Biochemist: The target is a hydrolase from Comamonadaceae, possibly a single domain of it: MSAEVHSDPPDSRFKTMHKQHQKRILFLDFDGVLHPLRAIAGAKPPQTPAQIRAGWPQTFEHLPVLVRLLAAHENVGVVVSSSWRQFLKEAELVELLESIRPWFAGAIRHGARDEAIREYVREHSIEDFAVLDDVANFFPGSWPQLILCNRALGISDLAVQRRLKDWLFQD

The starting minibinder is: MSKVRRYRAIVDADGKIYTVYIEKQGDKMKIKIEPDDFTSGYVEEIEAYDYDTGELLKTLEVNGWLSLDALLKHIADAVGL

In silico complex, binder last:
Amino acid sequence: MSAEVHSDPPDSRFKTMHKQHQKRILFLDFDGVLHPLRAIAGAKPPQTPAQIRAGWPQTFEHLPVLVRLLAAHENVGVVVSSSWRQFLKEAELVELLESIRPWFAGAIRHGARDEAIREYVREHSIEDFAVLDDVANFFPGSWPQLILCNRALGISDLAVQRRLKDWLFQD
Amino acid sequence: MSKVRRYRAIVDADGKIYTVYIEKQGDKMKIKIEPDDFTSGYVEEIEAYDYDTGELLKTLEVNGWLSLDALLKHIADAVGL
Repeated sequence: MSAEVHSDPPDSRFKTMHKQHQKRILFLDFDGVLHPLRAIAGAKPPQTPAQIRAGWPQTFEHLPVLVRLLAAHENVGVVVSSSWRQFLKEAELVELLESIRPWFAGAIRHGARDEAIREYVREHSIEDFAVLDDVANFFPGSWPQLILCNRALGISDLAVQRRLKDWLFQD
Repeated sequence: MSKVRRYRAIVDADGKIYTVYIEKQGDKMKIKIEPDDFTSGYVEEIEAYDYDTGELLKTLEVNGWLSLDALLKHIADAVGL
């Protein structure tokens, strides 16, 4: 009886590499998309995800809508395009967006949003993407991929949800 | 031929003054912030001006925390963009 044991844990690189090669990306803004555009009242700005949740509980109030829409679509990656990436580290963004962790794929670099998105698309060979944003002026020229939100409603707008469903199901 | 529109906003945030310049020509918009270190902050007030005439277009009493995106979006709304 031979006992040959190699107890290495499963190589998670295959799952990570699969997500890194994901060809369908949703570029996700926050302000005016996951919550209405507003100034957040309070005596002191939050500095951590826990402080944000405790002090500003309406932050990302529409995130459950996005989760519901993504639920059947494990082949979609979510890439943060929001300026929130400028004051939160990626780990902190993931913590705040915990419910979309299965889809989370990163953030665009700093700079002009349209250029940063196109750079991401080029660098990662993205063949199919959508942009969820509330500012048409950030996207000069023709952007058929832009799903434009009313900043007072964000993704809670049923017209936006229909547009996103159409992309998700490729109708 | 697209008209160039230029705006300047004075932002009082976290005890500092930031100046935001917006230039719009056609569907292109350029934004510059001085000093360029605003990422988020407690904004007290925004005064928005037509850059070329110096006319005060709007004063916004914010008194709340804004991300950079939210700041720029409020300024754009104030100047009609």

Structural biologist: Every structure and binding effect discussed here is a computational prediction rather than a measurement.

Biochemist: What verdict would you give W65V for binding the target?

Structural biologist: Unfavourable; predicted binding drops sharply. The binder's Trp65 makes a backbone hydrogen bond with target Ile40 and packs against Ile40, Pro45, Trp56, Trp84 and Phe87. Valine leaves no reliable pose, probably because it cannot span that hydrophobic patch.

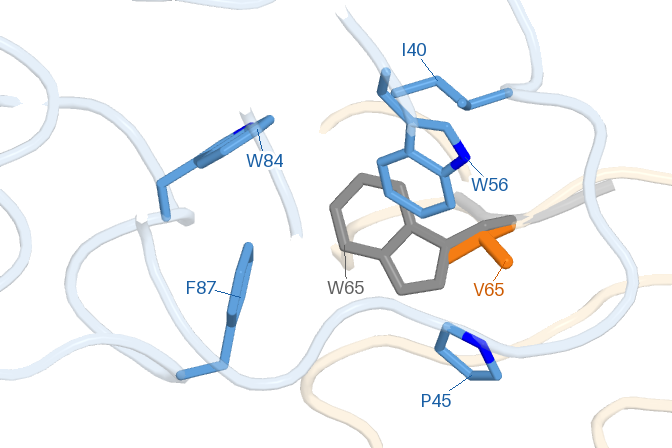
W65V overlaid on the earlier pose near target Ile40, Trp84 and Phe87, with the old side chain gray, the new orange and target residues blue. Here and below, any dashes link polar atoms that lie close in one sampled model; only those that persist from model to model count as bonds in the text.

Biochemist: True or false: Y42K with A70F strengthens binding.

Structural biologist: False; predicted binding gets much weaker. Binder Tyr42 rests on target Gly42, while binder Ala70 grazes target Asp31 and Leu37. The variant has no dependable placement. Losing the tyrosine ring or crowding position 70 could be responsible.

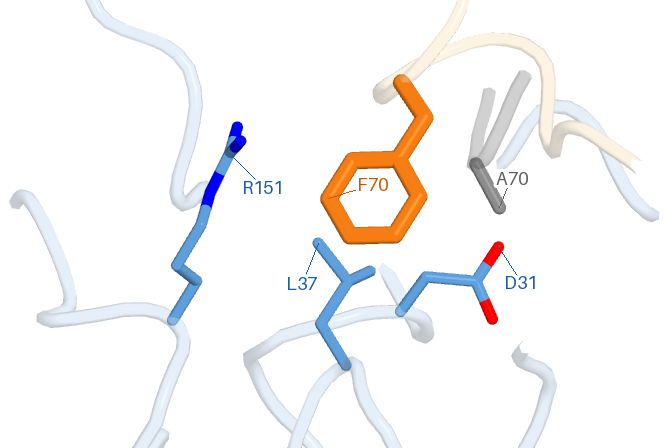
A70F beside target Asp31, Leu37 and Arg151.

Biochemist: Would you expect L66E to help this binder engage the target?

Structural biologist: No, it should hinder engagement badly. Binder Leu66 sits against target Ala39, and glutamate leaves the pose uncertain. A charge presumably suits that nonpolar contact poorly.

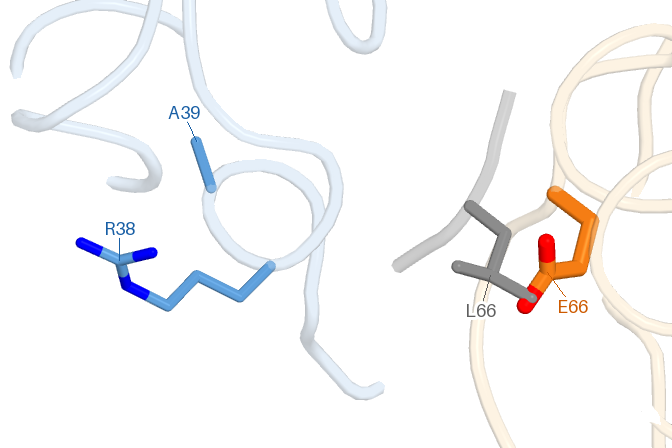
L66E beside target Arg38 and Ala39.

Biochemist: Does K24M with F38M gain or lose affinity compared with the working design?

Structural biologist: It loses a great deal of predicted affinity. Binder Lys24 leans on target Asn137, and binder Phe38 brushes target Gln86. No convincing complex emerges with the methionines, and neither can be blamed individually.

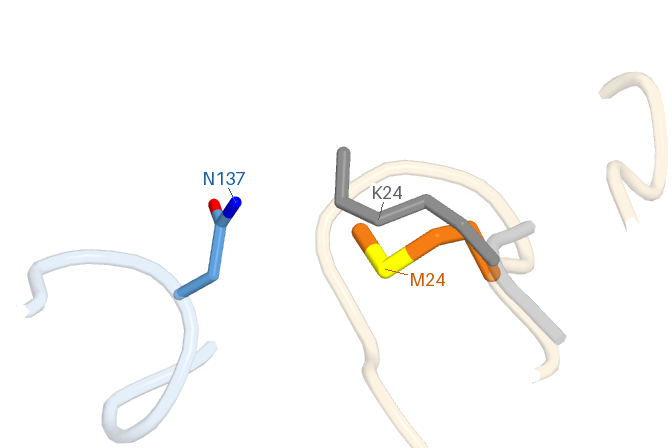
K24M beside target Asn137.

Biochemist: What is your verdict on L68P?

Structural biologist: Strongly unfavourable in the prediction. Binder Leu68 only skims target Ser83 and Gln86, yet proline leaves no trustworthy pose. It may distort the binder's helix or remove packing that supports it.

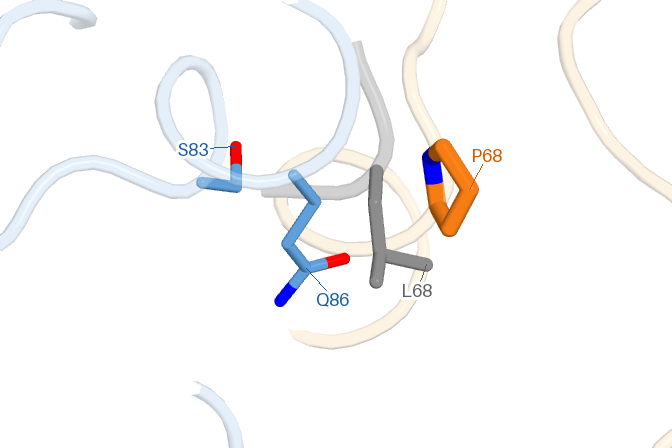
L68P beside target Ser83 and Gln86.

Biochemist: True or false: D27N strengthens binding.

Structural biologist: False; modelled binding is far weaker. Binder Asp27 packs against target Pro140 and hydrogen-bonds to the Gly141 backbone, whereas asparagine hardly reaches either. The charged carboxylate is probably the better hydrogen-bond acceptor here.

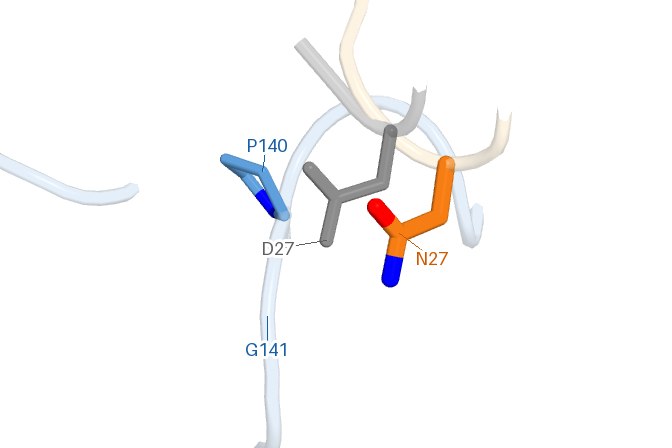
D27N beside target Pro140 and Gly141.

Biochemist: Would you expect A76F to help engagement?

Structural biologist: Yes, it should help. Binder Ala76 makes no lasting target contact, but phenylalanine reaches target Val135 and Phe138, apparently covering unused hydrophobic surface. Binder Lys24 also gains a hydrogen bond to target Asn137. This becomes the working design.

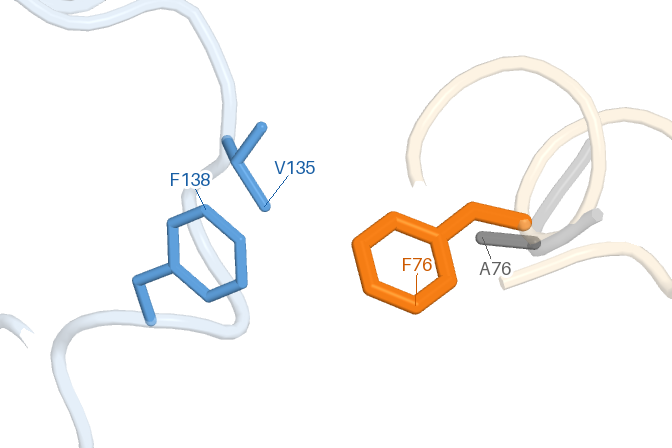
A76F beside target Val135 and Phe138.

Biochemist: Does I31L with D77A gain or lose affinity?

Structural biologist: Neither; predicted affinity is roughly conserved. Either residue at binder position 31 just grazes target Phe138. Alanine removes binder Asp77's salt bridge to target Arg151, and binder Lys73 stops packing against that arginine. The bridge seems dispensable, at least alongside I31L. The working design is unchanged.

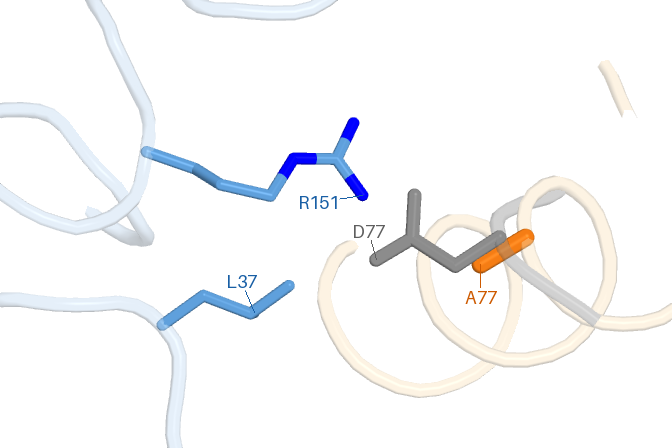
D77A beside target Leu37 and Arg151.

Biochemist: What verdict would you give I31V with S40L?

Structural biologist: Favourable; predicted binding goes up. Binder Ser40 packs only against target Phe87, while leucine also reaches Pro46 and Trp56. Valine gives up binder Ile31's faint touch on target Phe138. Binder Trp65 trades target Trp84 and Phe87 for Lys44 packing and a hydrogen bond to the Gly42 backbone, and binder Lys24 loses its hydrogen bond. Leucine's wider hydrophobic contact is a plausible cause, though it is not isolated. Both replacements join the working design.

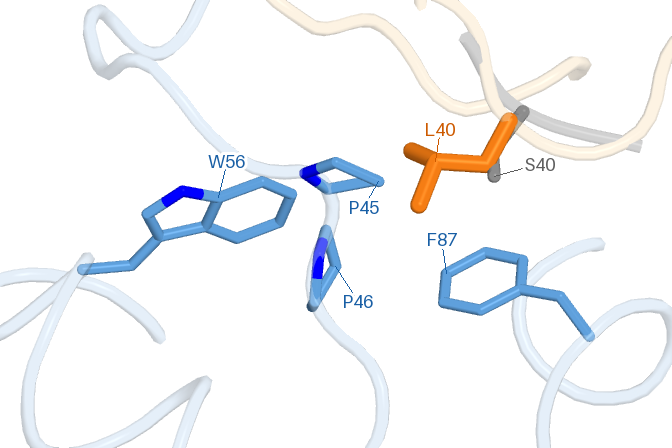
S40L beside target Pro45, Pro46, Trp56 and Phe87.

Biochemist: True or false: F76K strengthens binding.

Structural biologist: False; computed binding falls steeply, and the pose becomes unreliable. Binder Phe76 covers target Val135 and Phe138. Since even alanine supports a pose, lysine probably does more than lose packing: it brings a charge to a greasy patch near target Arg151.

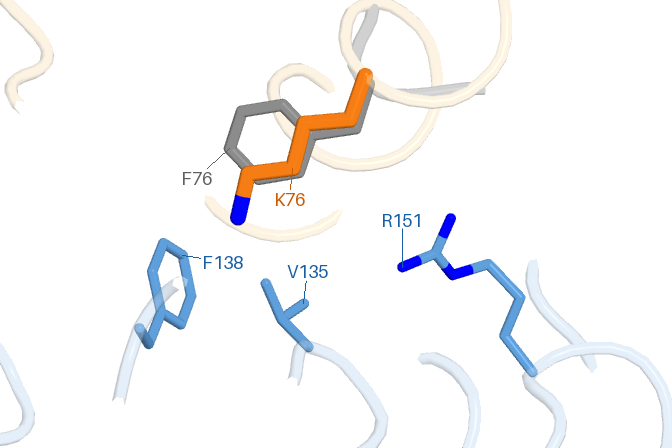
F76K overlaid on the earlier pose near target Val135, Phe138 and Arg151.

Biochemist: Should L40P with A70V help engagement?

Structural biologist: No, it should hinder it severely. Binder Leu40 contacts target Pro46, Trp56 and Phe87, and binder Ala70 now rests on target Asp31. The variant finds no secure placement. Proline may disrupt the binder's strand, valine may crowd the aspartate, or both.

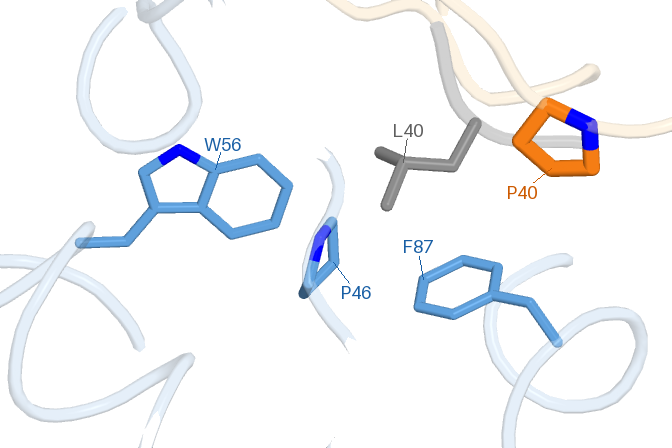
L40P beside target Pro46, Trp56 and Phe87.

Biochemist: Does K24E with F38L gain or lose affinity?

Structural biologist: It loses heavily in the prediction. Binder Lys24's packing on target Asn137 fades to a graze, and binder position 38 loses its light touch on target Gln86. Binder Asp27 and His74 also stop packing on target Pro140 and Arg38, respectively. Again, the effects of positions 24 and 38 cannot be separated.

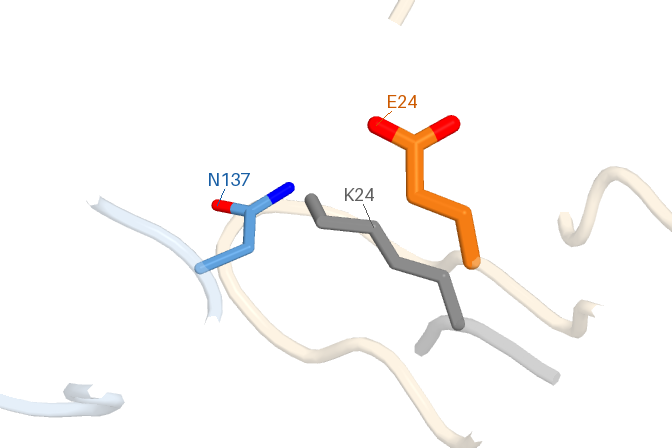
K24E beside target Asn137.

Biochemist: What verdict would you give D69W?

Structural biologist: Unfavourable; predicted binding goes down a long way. Although close to the target's acidic Asp29 and Asp31, binder Asp69 hydrogen-bonds with target Ser83 and forms a salt bridge with Arg113. Tryptophan yields no credible pose, probably because it is too bulky for this polar site and cannot pair with the arginine.

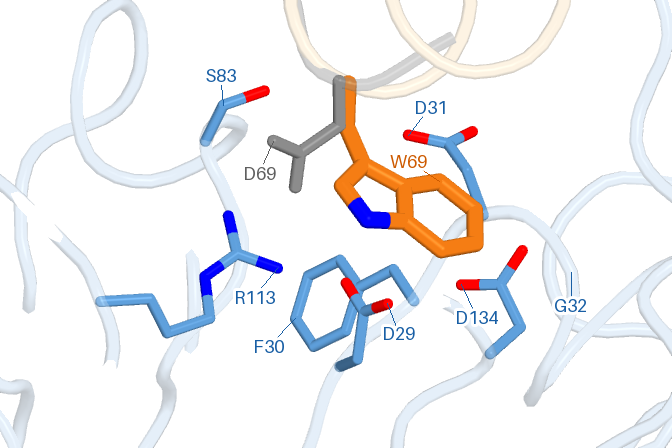
D69W overlaid on the earlier pose near target Asp29, Asp31, Ser83 and Arg113.

Biochemist: True or false: K28R strengthens binding.

Structural biologist: True, predicted binding improves, though the local contact does not explain why: both side chains merely brush target Pro140. Elsewhere, binder Trp65 gains packing on target Pro46 and a hydrogen bond to the Lys44 backbone, and binder Ser67 hydrogen-bonds to target Trp84. Binder Leu40 and Trp65 leave target Trp56, and binder His74 leaves target Arg38. The working design keeps K28R.

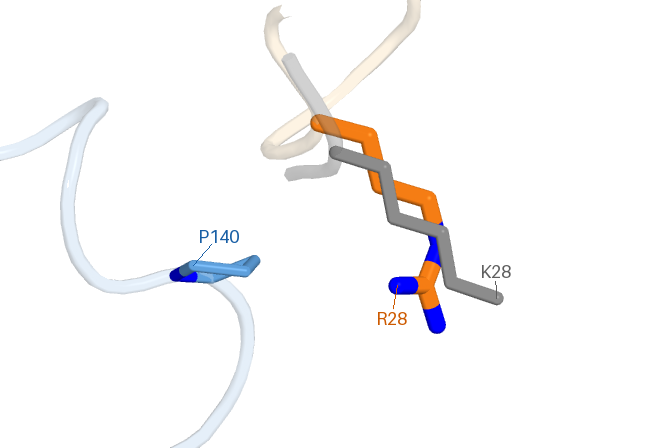
K28R beside target Pro140.

Biochemist: Would you expect G64Y to help engagement?

Structural biologist: No, it should be a major hindrance. Binder Gly64 lightly touches target Ala39 and Ile40. Tyrosine packs against target Arg38 and Ala41 and hydrogen-bonds to Arg38, while binder Lys73 gains a backbone hydrogen bond to target Arg151. However, binder Trp65 loses its Lys44 hydrogen bond and Pro46 packing, and binder Leu66 leaves target Ala39. The added bulk seems to unseat its neighbours.

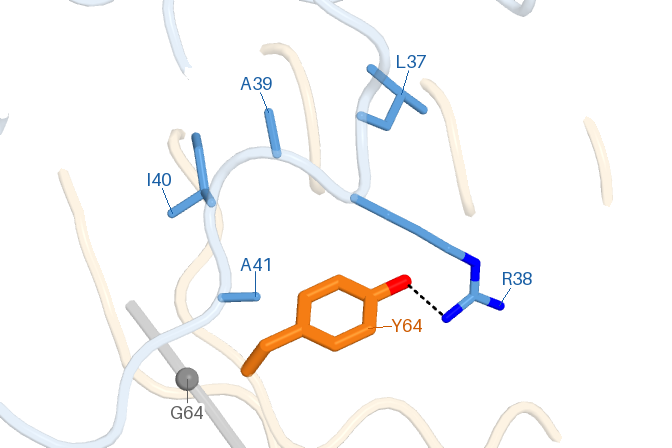
G64Y beside target Arg38, Ala39, Ile40 and Ala41.

Biochemist: Does L81P gain or lose affinity?

Structural biologist: It loses much of its predicted affinity. Binder Leu81 grazes target Asn137, while proline makes no stable contact. Binder Lys24 also leaves Asn137, though binder Lys73 gains a backbone hydrogen bond to target Arg151. These small changes hardly explain the drop; leucine may support the binder's own fold.

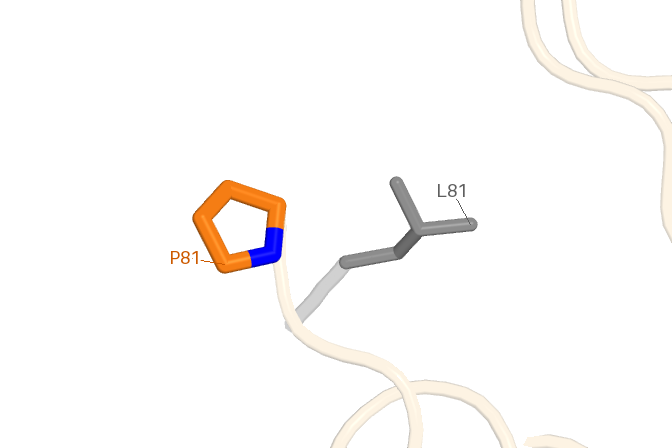
L81P with the old binder overlaid on the new pose and no target residue close enough to draw.

Biochemist: Which design comes out best?

Structural biologist: The one carrying K28R, I31V, S40L and A76F. It is predicted to bind far better than the start, with a confidently modelled interface: MSKVRRYRAIVDADGKIYTVYIEKQGDRMKVKIEPDDFTLGYVEEIEAYDYDTGELLKTLEVNGWLSLDALLKHIFDAVGL

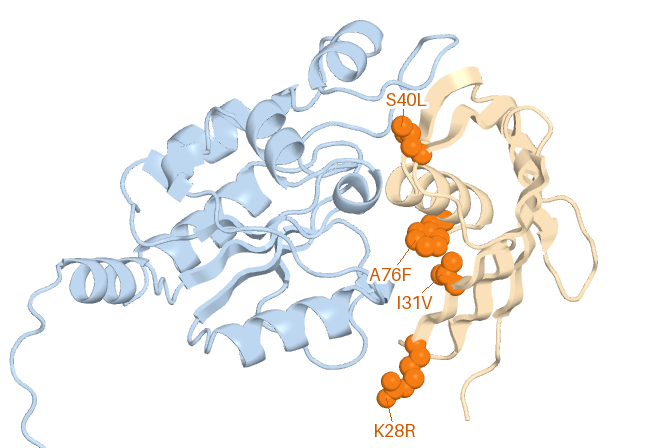
The final complex, with the target pale blue, the binder pale orange and side chains that differ from the start as orange spheres.

Biochemist: What does this target want from a binder?

Structural biologist: The predictions favour hydrophobic packing around a polar centre. On the binder, that means a large aromatic at 65 against the target's Ile40 to Pro46 loop, leucine at 66 on target Ala39, and phenylalanine at 76 on target Val135 and Phe138. Leucine at 40, reaching target Pro46 and Phe87, is favoured together with valine at 31.

For polar contacts, they favour binder Asp69 against target Ser83 and Arg113, and binder Asp27 against the target's Gly141 backbone. Binder Arg28 helps, apparently indirectly. Binder Lys73 retains salt bridges to target Asp29 and Asp134, and binder Ser67 hydrogen-bonds to target Asp31 and Trp84, though neither is varied. The salt bridge from binder Asp77 looks optional.

The predictions argue against charge at binder positions 66 and 76, bulk at 64 and 69, valine at 65, and proline at 68 or 81. Changes at 24, 38, 42 and 70, and proline at 40, fare badly only in paired replacements, so the case against each is less certain.